# Designing a minibinder against a bacterial Nudix hydrolase domain-containing protein

The target is a bacterial Nudix hydrolase domain-containing protein.

Target sequence: MNHTGTVSVGFHNIGTIDDHLLRYAVICSFHGDKLVCVRHHKRSTWEIPGGRRELGESMDETARRELFEETGAEYFDIQSVCEYHVLMNEQYSFGRIYTSNIQVFGELPVSEIVEVKLFEKLPDFLTYPDIQPKLLEKALSLKASETKSFY

Starting binder: DEDEPEDARAFVEELKDGFYSLDFRDYLKEIADGKGIESLSRAQKEALQAILYNYLFFLKTGPYPGEDEDDFSEDDKLILAAYEKLKEELEKEQ

All structures and binding outcomes here are predictions, with no experimental measurements behind them.

1. Applied to the starting binder, our first baseline, F58Y, K60L and Y64G are predicted to be highly detrimental to binding. In the baseline, F58 in helix 3 rests against target Y92, K60 grazes target R23 and R52, and loop residue Y64 meets target H3, Y128 and I131. The new design cannot be placed reliably. Removing the Y64 ring is a plausible cause, though the replacements are not tested separately.

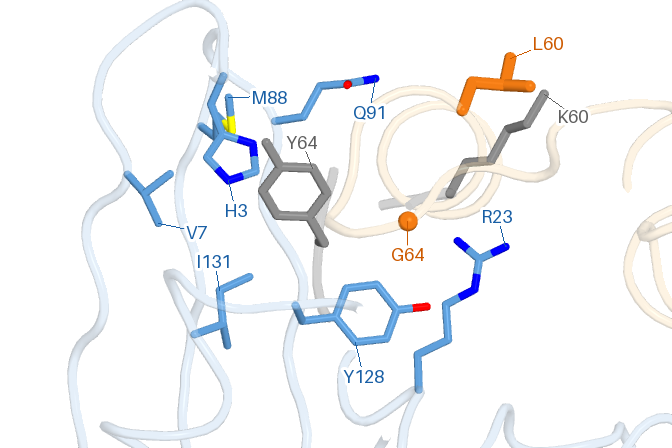
Y64G and K60L overlaid on the baseline pose near target R23, Y128 and I131, with old side chains gray, new ones orange and target residues blue. The close-ups each come from a single predicted structure, whose polar contacts are dashed; the text follows the consensus of the predictions, so the two can differ.

2. Where F57S and E69Q are made, predicted affinity slips. Binder position 57, in helix 3, loses its backbone hydrogen bond to target Q91, while loop residue Q69 only brushes target R52. The binder shifts: its Y64 gains a hydrogen bond to target Q132, but its L59 loses contacts with target L21, R23 and F94. The losses may outweigh the gains.

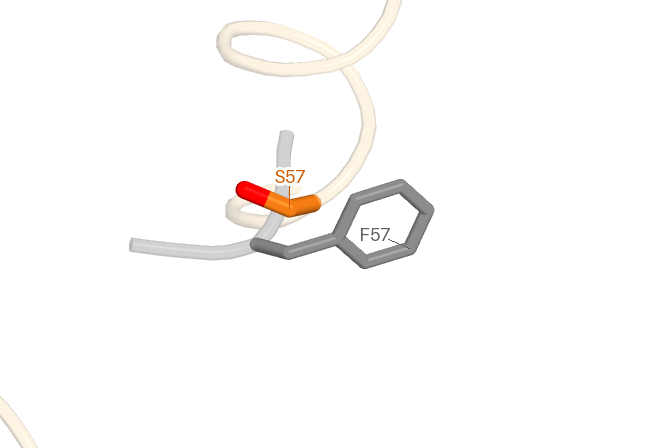
F57S, with no target residue near enough to draw.

3. With K16N, Y55Q, L59M and P63V, the binder is expected to hold the target far less firmly. Originally, binder K16 meets target H20, binder Y55 and L59 form backbone hydrogen bonds to target R23, and binder P63 lies against target Y24. No dependable pose emerges, perhaps because so much changes at once along one short stretch of the target.

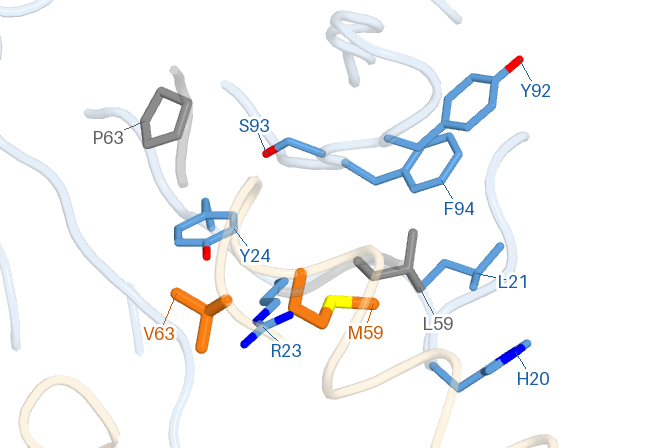
L59M and P63V overlaid on the baseline pose near target L21, R23, Y24 and F94.

4. The computed effect of E67K and D68N on binding is a large reduction. Binder loop position 67 loses its contact with target Y128, and position 68 has no lasting partner before or after. The pose moves, taking binder Y64 off target I131. These replacements make the loop more positive, which may suit an arginine-rich site poorly.

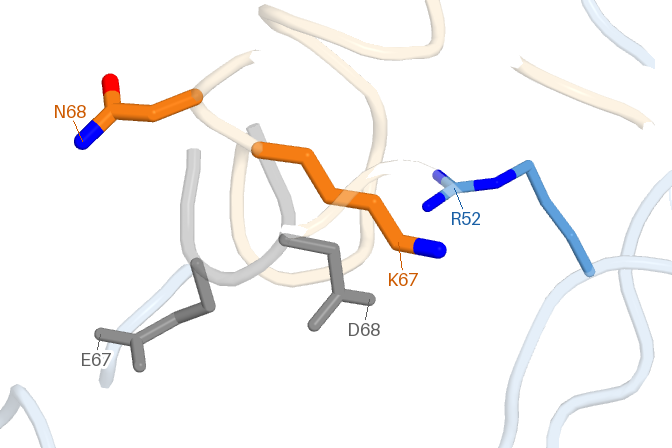
E67K and D68N near target R52, with the baseline overlaid on the new pose.

5. T61L and P65L are predicted to be very harmful to binding. In the baseline, T61 in helix 3 only skims the target, while loop residue P65 sits against the hydrophobic target residues V86 and M88. The new design has no reliable placement. Leucine might crowd position 61, or the loop might need the backbone restraint that proline provides.

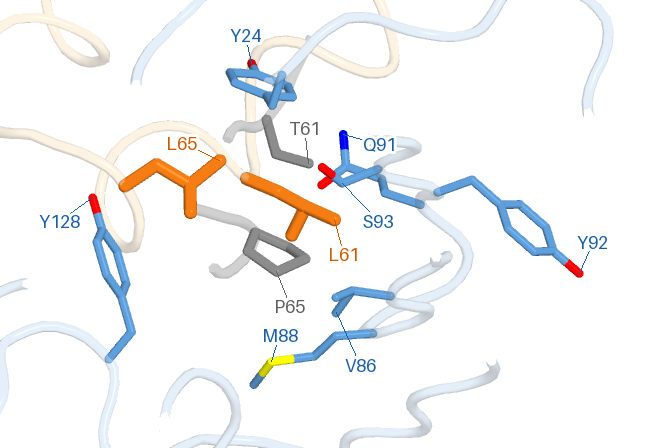
P65L and T61L overlaid on the baseline pose near target V86, M88 and Q91.

6. Where L22F and P63S are made, modelled affinity falls steeply. Binder L22 in helix 2 had rested on target G56, and binder P63 on target Y24. The new pose is too uncertain to interpret. A bulky ring may fit poorly against the target backbone, and serine may loosen the binder's loop.

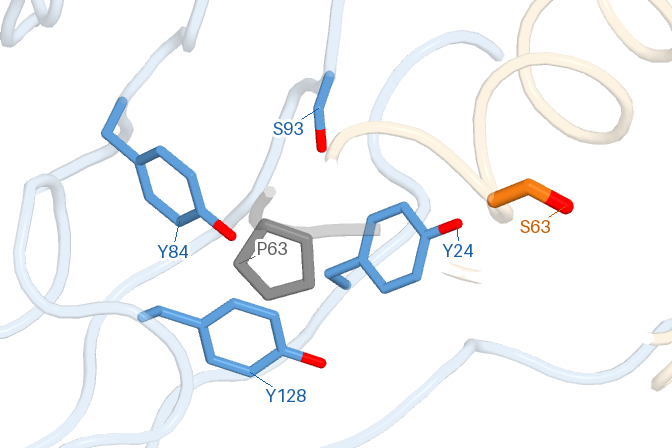
P63S overlaid on the baseline pose near target Y24, Y84, S93 and Y128.

7. With L48F, Y55N, D75S and D76E, the binder is predicted to hold the target more firmly. In helix 4, S75 keeps the hydrogen bond to the backbone of target L55 and adds hydrogen bonding and packing with target E54. Removing a negative charge beside that glutamate probably helps. Binder E76, longer than aspartate, forms salt bridges with target R23 as well as R52. In helix 3, N55 gives up the tyrosine's packing but retains the backbone hydrogen bond to target R23, and F48 makes no lasting contact. All four replacements enter the new baseline, with the credit shared.

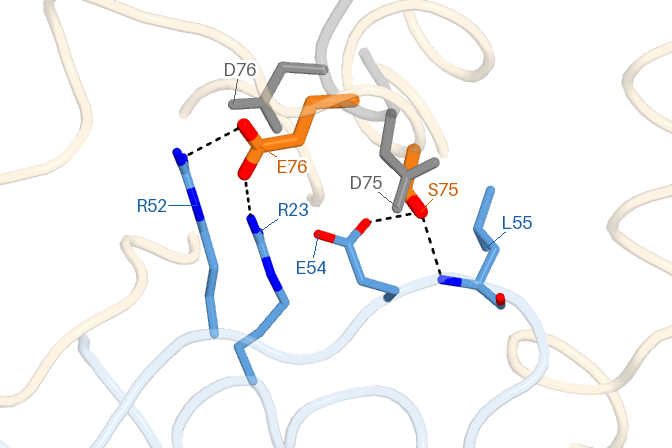
D75S and D76E beside target R23, R52, E54 and L55.

8. Judged against this new baseline, the predicted effect of L59A, P63G and D68P is a reduction in binding. Binder A59 loses the leucine's packing with target L21 and F94, and binder G63 loses the proline's close fit to target Y24 and Y128. Binder P68 picks up target R43, apparently too little to make up for trimming the other side chains.

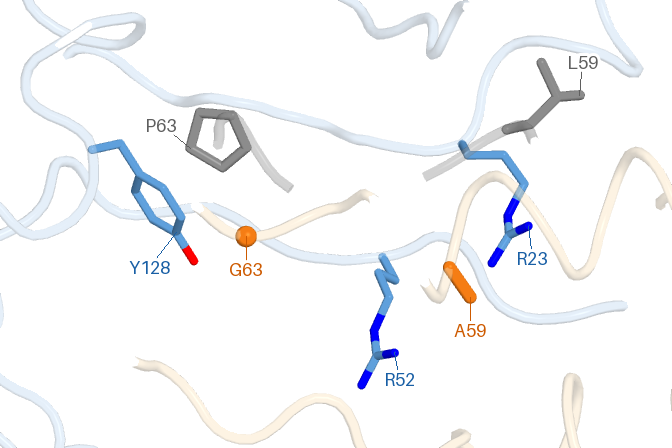
P63G and L59A near target R23, R52 and Y128, with the baseline overlaid on the new pose.

9. Applied together, F19E, Y20D, R25L and P65G are predicted to damage binding severely. In the baseline, loop residues F19 and Y20 cover target H20 and L55, R25 in helix 2 also leans on target L55, and P65 meets target V86 and M88. No trustworthy pose remains. Exchanging aromatic rings for acids likely sacrifices packing and brings negative charge close to target E54 and E57.

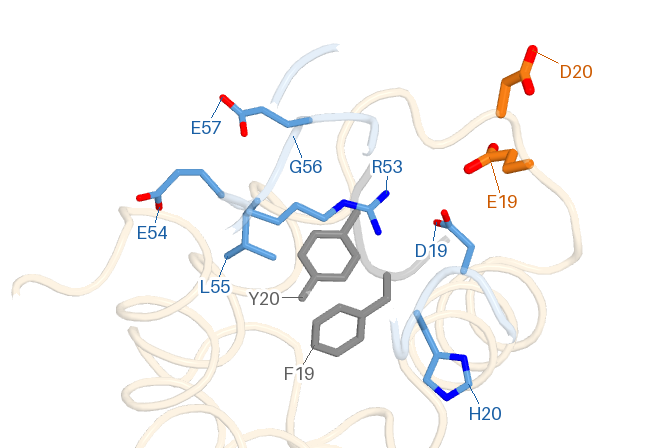
Y20D and F19E overlaid on the baseline pose near target H20, E54, L55 and E57.

10. Where F57W and P63Y are made, computed affinity declines. Binder W57 lies against target S93 in place of the earlier backbone hydrogen bond to target Q91. Binder Y63 finds no stable partner, whereas proline met target Y24 and Y128. The pose shifts, suggesting that the larger rings do not fit the previous arrangement.

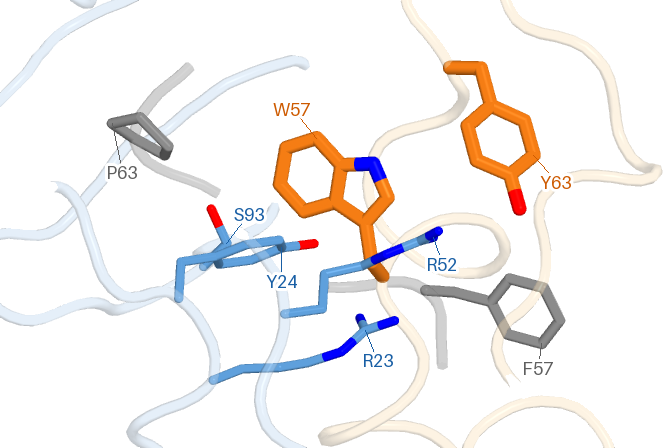
P63Y and F57W near target R23, Y24, R52 and S93, with the baseline overlaid on the new pose.

11. With F19Y, S73D and I79F, the binder is expected to grip the target much more weakly. Binder F19 and helix 4 residue I79 both contact target L55 in the baseline, while loop residue S73 lies at the edge of target R52 and E54. The new placement is uncertain. Crowding around target L55 and repulsion between the new aspartate and target E54 are both possible explanations.

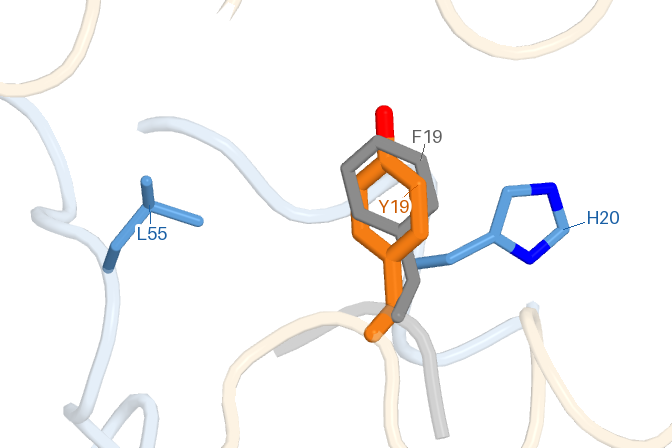
F19Y beside target H20 and L55.

12. The modelled effect of I51V, F58I and E67V on binding is an improvement. Binder position 67 trades a salt bridge with target R43 for packing against target R52, whose long side chain offers nonpolar surface as well as charge. Binder I58 only grazes target Y92, and position 51 still has no lasting contact. As the pose shifts, binder N55 adds a hydrogen bond to target R23 and binder P63 reaches target L87 and M88, although binder L59 leaves target F94. The benefit may come from this overall resettling. All three replacements join the baseline.

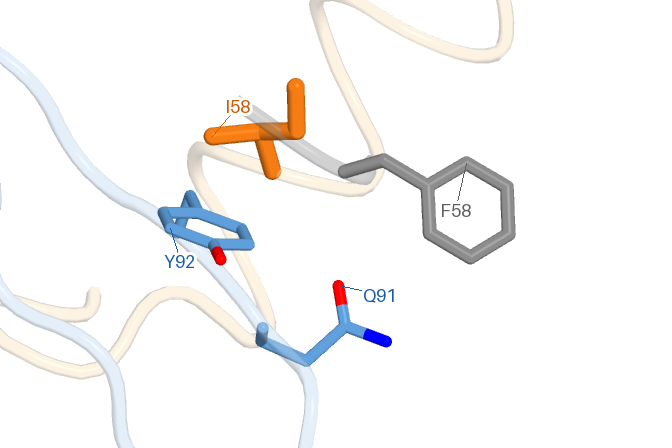
F58I beside target Q91 and Y92.

13. Applied to this baseline, K16T, L22M, R25Q and E76W are predicted to be strongly detrimental. Binder T16 and Q25 keep their respective contacts with target H20 and L55, while binder M22 eases away from target G56. Binder W76 loses both the salt bridge and the packing with target R52, and binder N55 loses its backbone hydrogen bond to target R23. The missing charge pair is the likeliest cause, though it is not isolated.

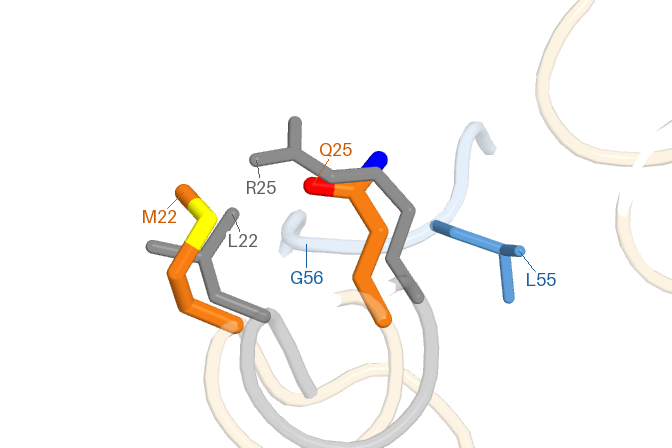
R25Q and L22M beside target L55 and G56.

14. Where F57T, P63W and Y64L are made, predicted affinity drops. Binder T57 scarcely reaches target Q91, and binder W63 keeps target V86 but exchanges the proline's other partners for target Y24 and I131. Binder L64 still meets target Y128, yet loses the tyrosine's packing with target Y84, V86 and I131 and its hydrogen bonds to target S93 and Q132. This patch seems to suit a ring with a polar tip better than a purely aliphatic side chain.

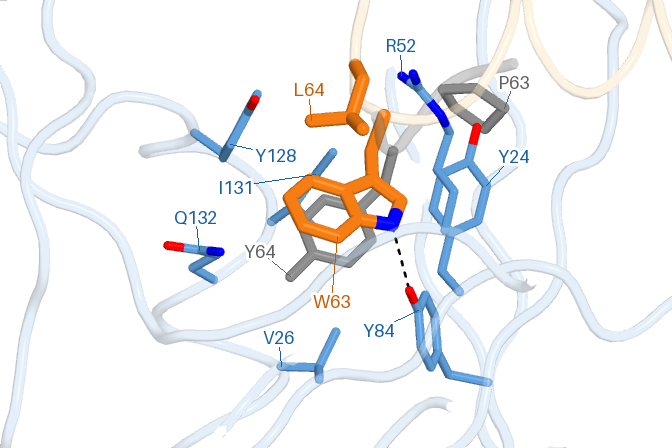
P63W and Y64L near target Y24, Y84, Y128, I131 and Q132, with the baseline overlaid on the new pose.

15. With N55W and D71W, the modelled binder holds the target far less firmly. In the baseline, N55 hydrogen-bonds to target R23, and loop residue D71 makes a backbone hydrogen bond to target R52. No convincing pose is found. Tryptophan may simply be too bulky where small polar residues approach these arginines.

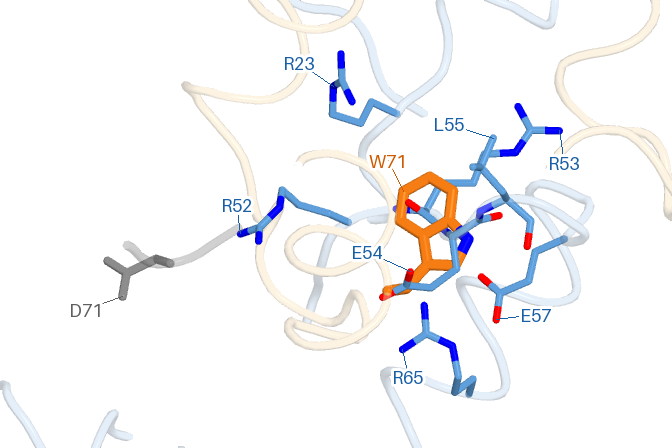
D71W overlaid on the baseline pose near target R23, R52, R53 and E54.

16. The predicted effect of Y20P and E76R is a large loss of binding. Binder Y20 had formed backbone-to-backbone hydrogen bonds with target G56 and E57, and binder E76 a salt bridge with target R52. The new pose is unresolved, but chemistry makes both replacements suspect. Proline lacks the aromatic ring and the backbone NH, while arginine would face another positive charge.

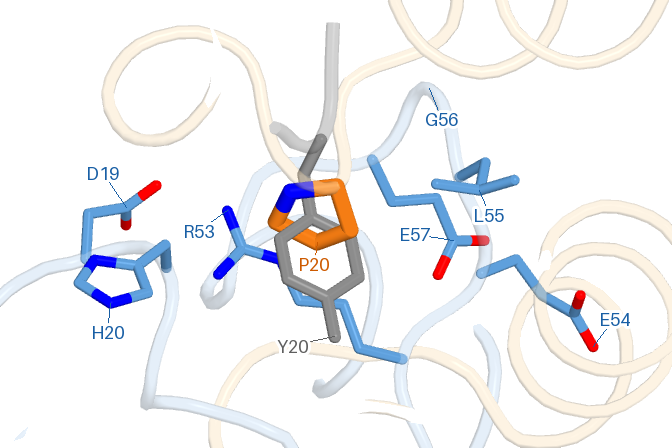
Y20P overlaid on the baseline pose near target H20, L55, G56 and E57.

17. Applied to the baseline, F57D and T61N are predicted to be beneficial for binding. Both sit in helix 3 near target Q91, and they exchange roles: position 57 goes from packing against it to a glancing contact, while position 61 does the reverse. Polar side chains may suit the surroundings of this glutamine, but the contacts do not clearly explain the gain. Both replacements are kept.

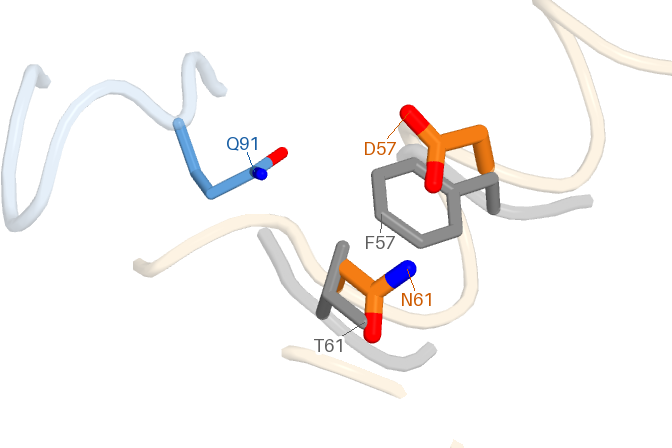
F57D and T61N beside target Q91.

Design 17 is the best overall, with a confidently modelled interface and far better predicted binding than the starting binder. It carries L48F, I51V, Y55N, F57D, F58I, T61N, E67V, D75S and D76E.

Final binder: DEDEPEDARAFVEELKDGFYSLDFRDYLKEIADGKGIESLSRAQKEAFQAVLYNNLDILKNGPYPGVDEDDFSESEKLILAAYEKLKEELEKEQ

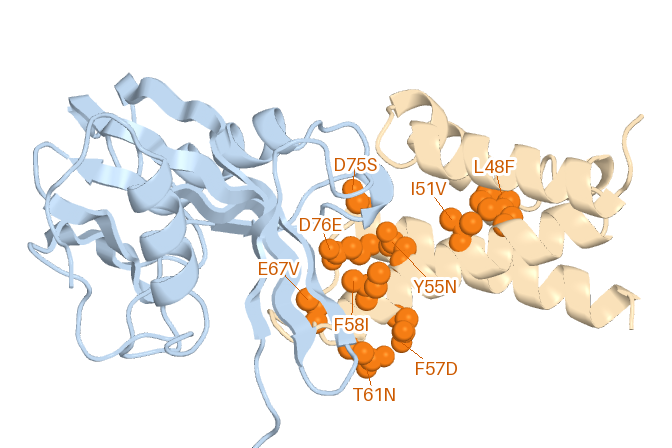
The final complex, with the target pale blue, the binder pale orange and side chains that differ from the start as orange spheres.

The predictions favor a binder that engages three neighboring parts of this target, although every design changes several residues, so preferences at single positions are inferences. Around target H20 and the target loop from R53 to E57, they favor aromatic residues at binder positions 19 and 20, with the backbone at 20 free to hydrogen-bond. Binder K16, L22, R25 and I79 supply the surrounding packing. Facing target E54, small neutral hydrogen-bonding side chains such as binder S73 and S75 appear preferable to acids.

At target R23 and R52, the favored combination is asparagine at binder position 55, valine at 67, aspartate at 71 and glutamate at 76, with leucine retained at 59. Across the target strands bearing V86 and S93, and toward target Y128 and Q132, the predictions favor keeping the binder's P63, Y64 and P65. The prolines probably shape the loop so that the tyrosine can both pack and hydrogen-bond. Nearby, binder N61 rests against target Q91, and positions 57 and 58 need not be aromatic.

The predictions disfavor designs that replace those loop prolines, remove the rings at binder positions 19, 20 or 64, introduce positive charge at 67 or 76, or put tryptophan at 55, 71 or 76.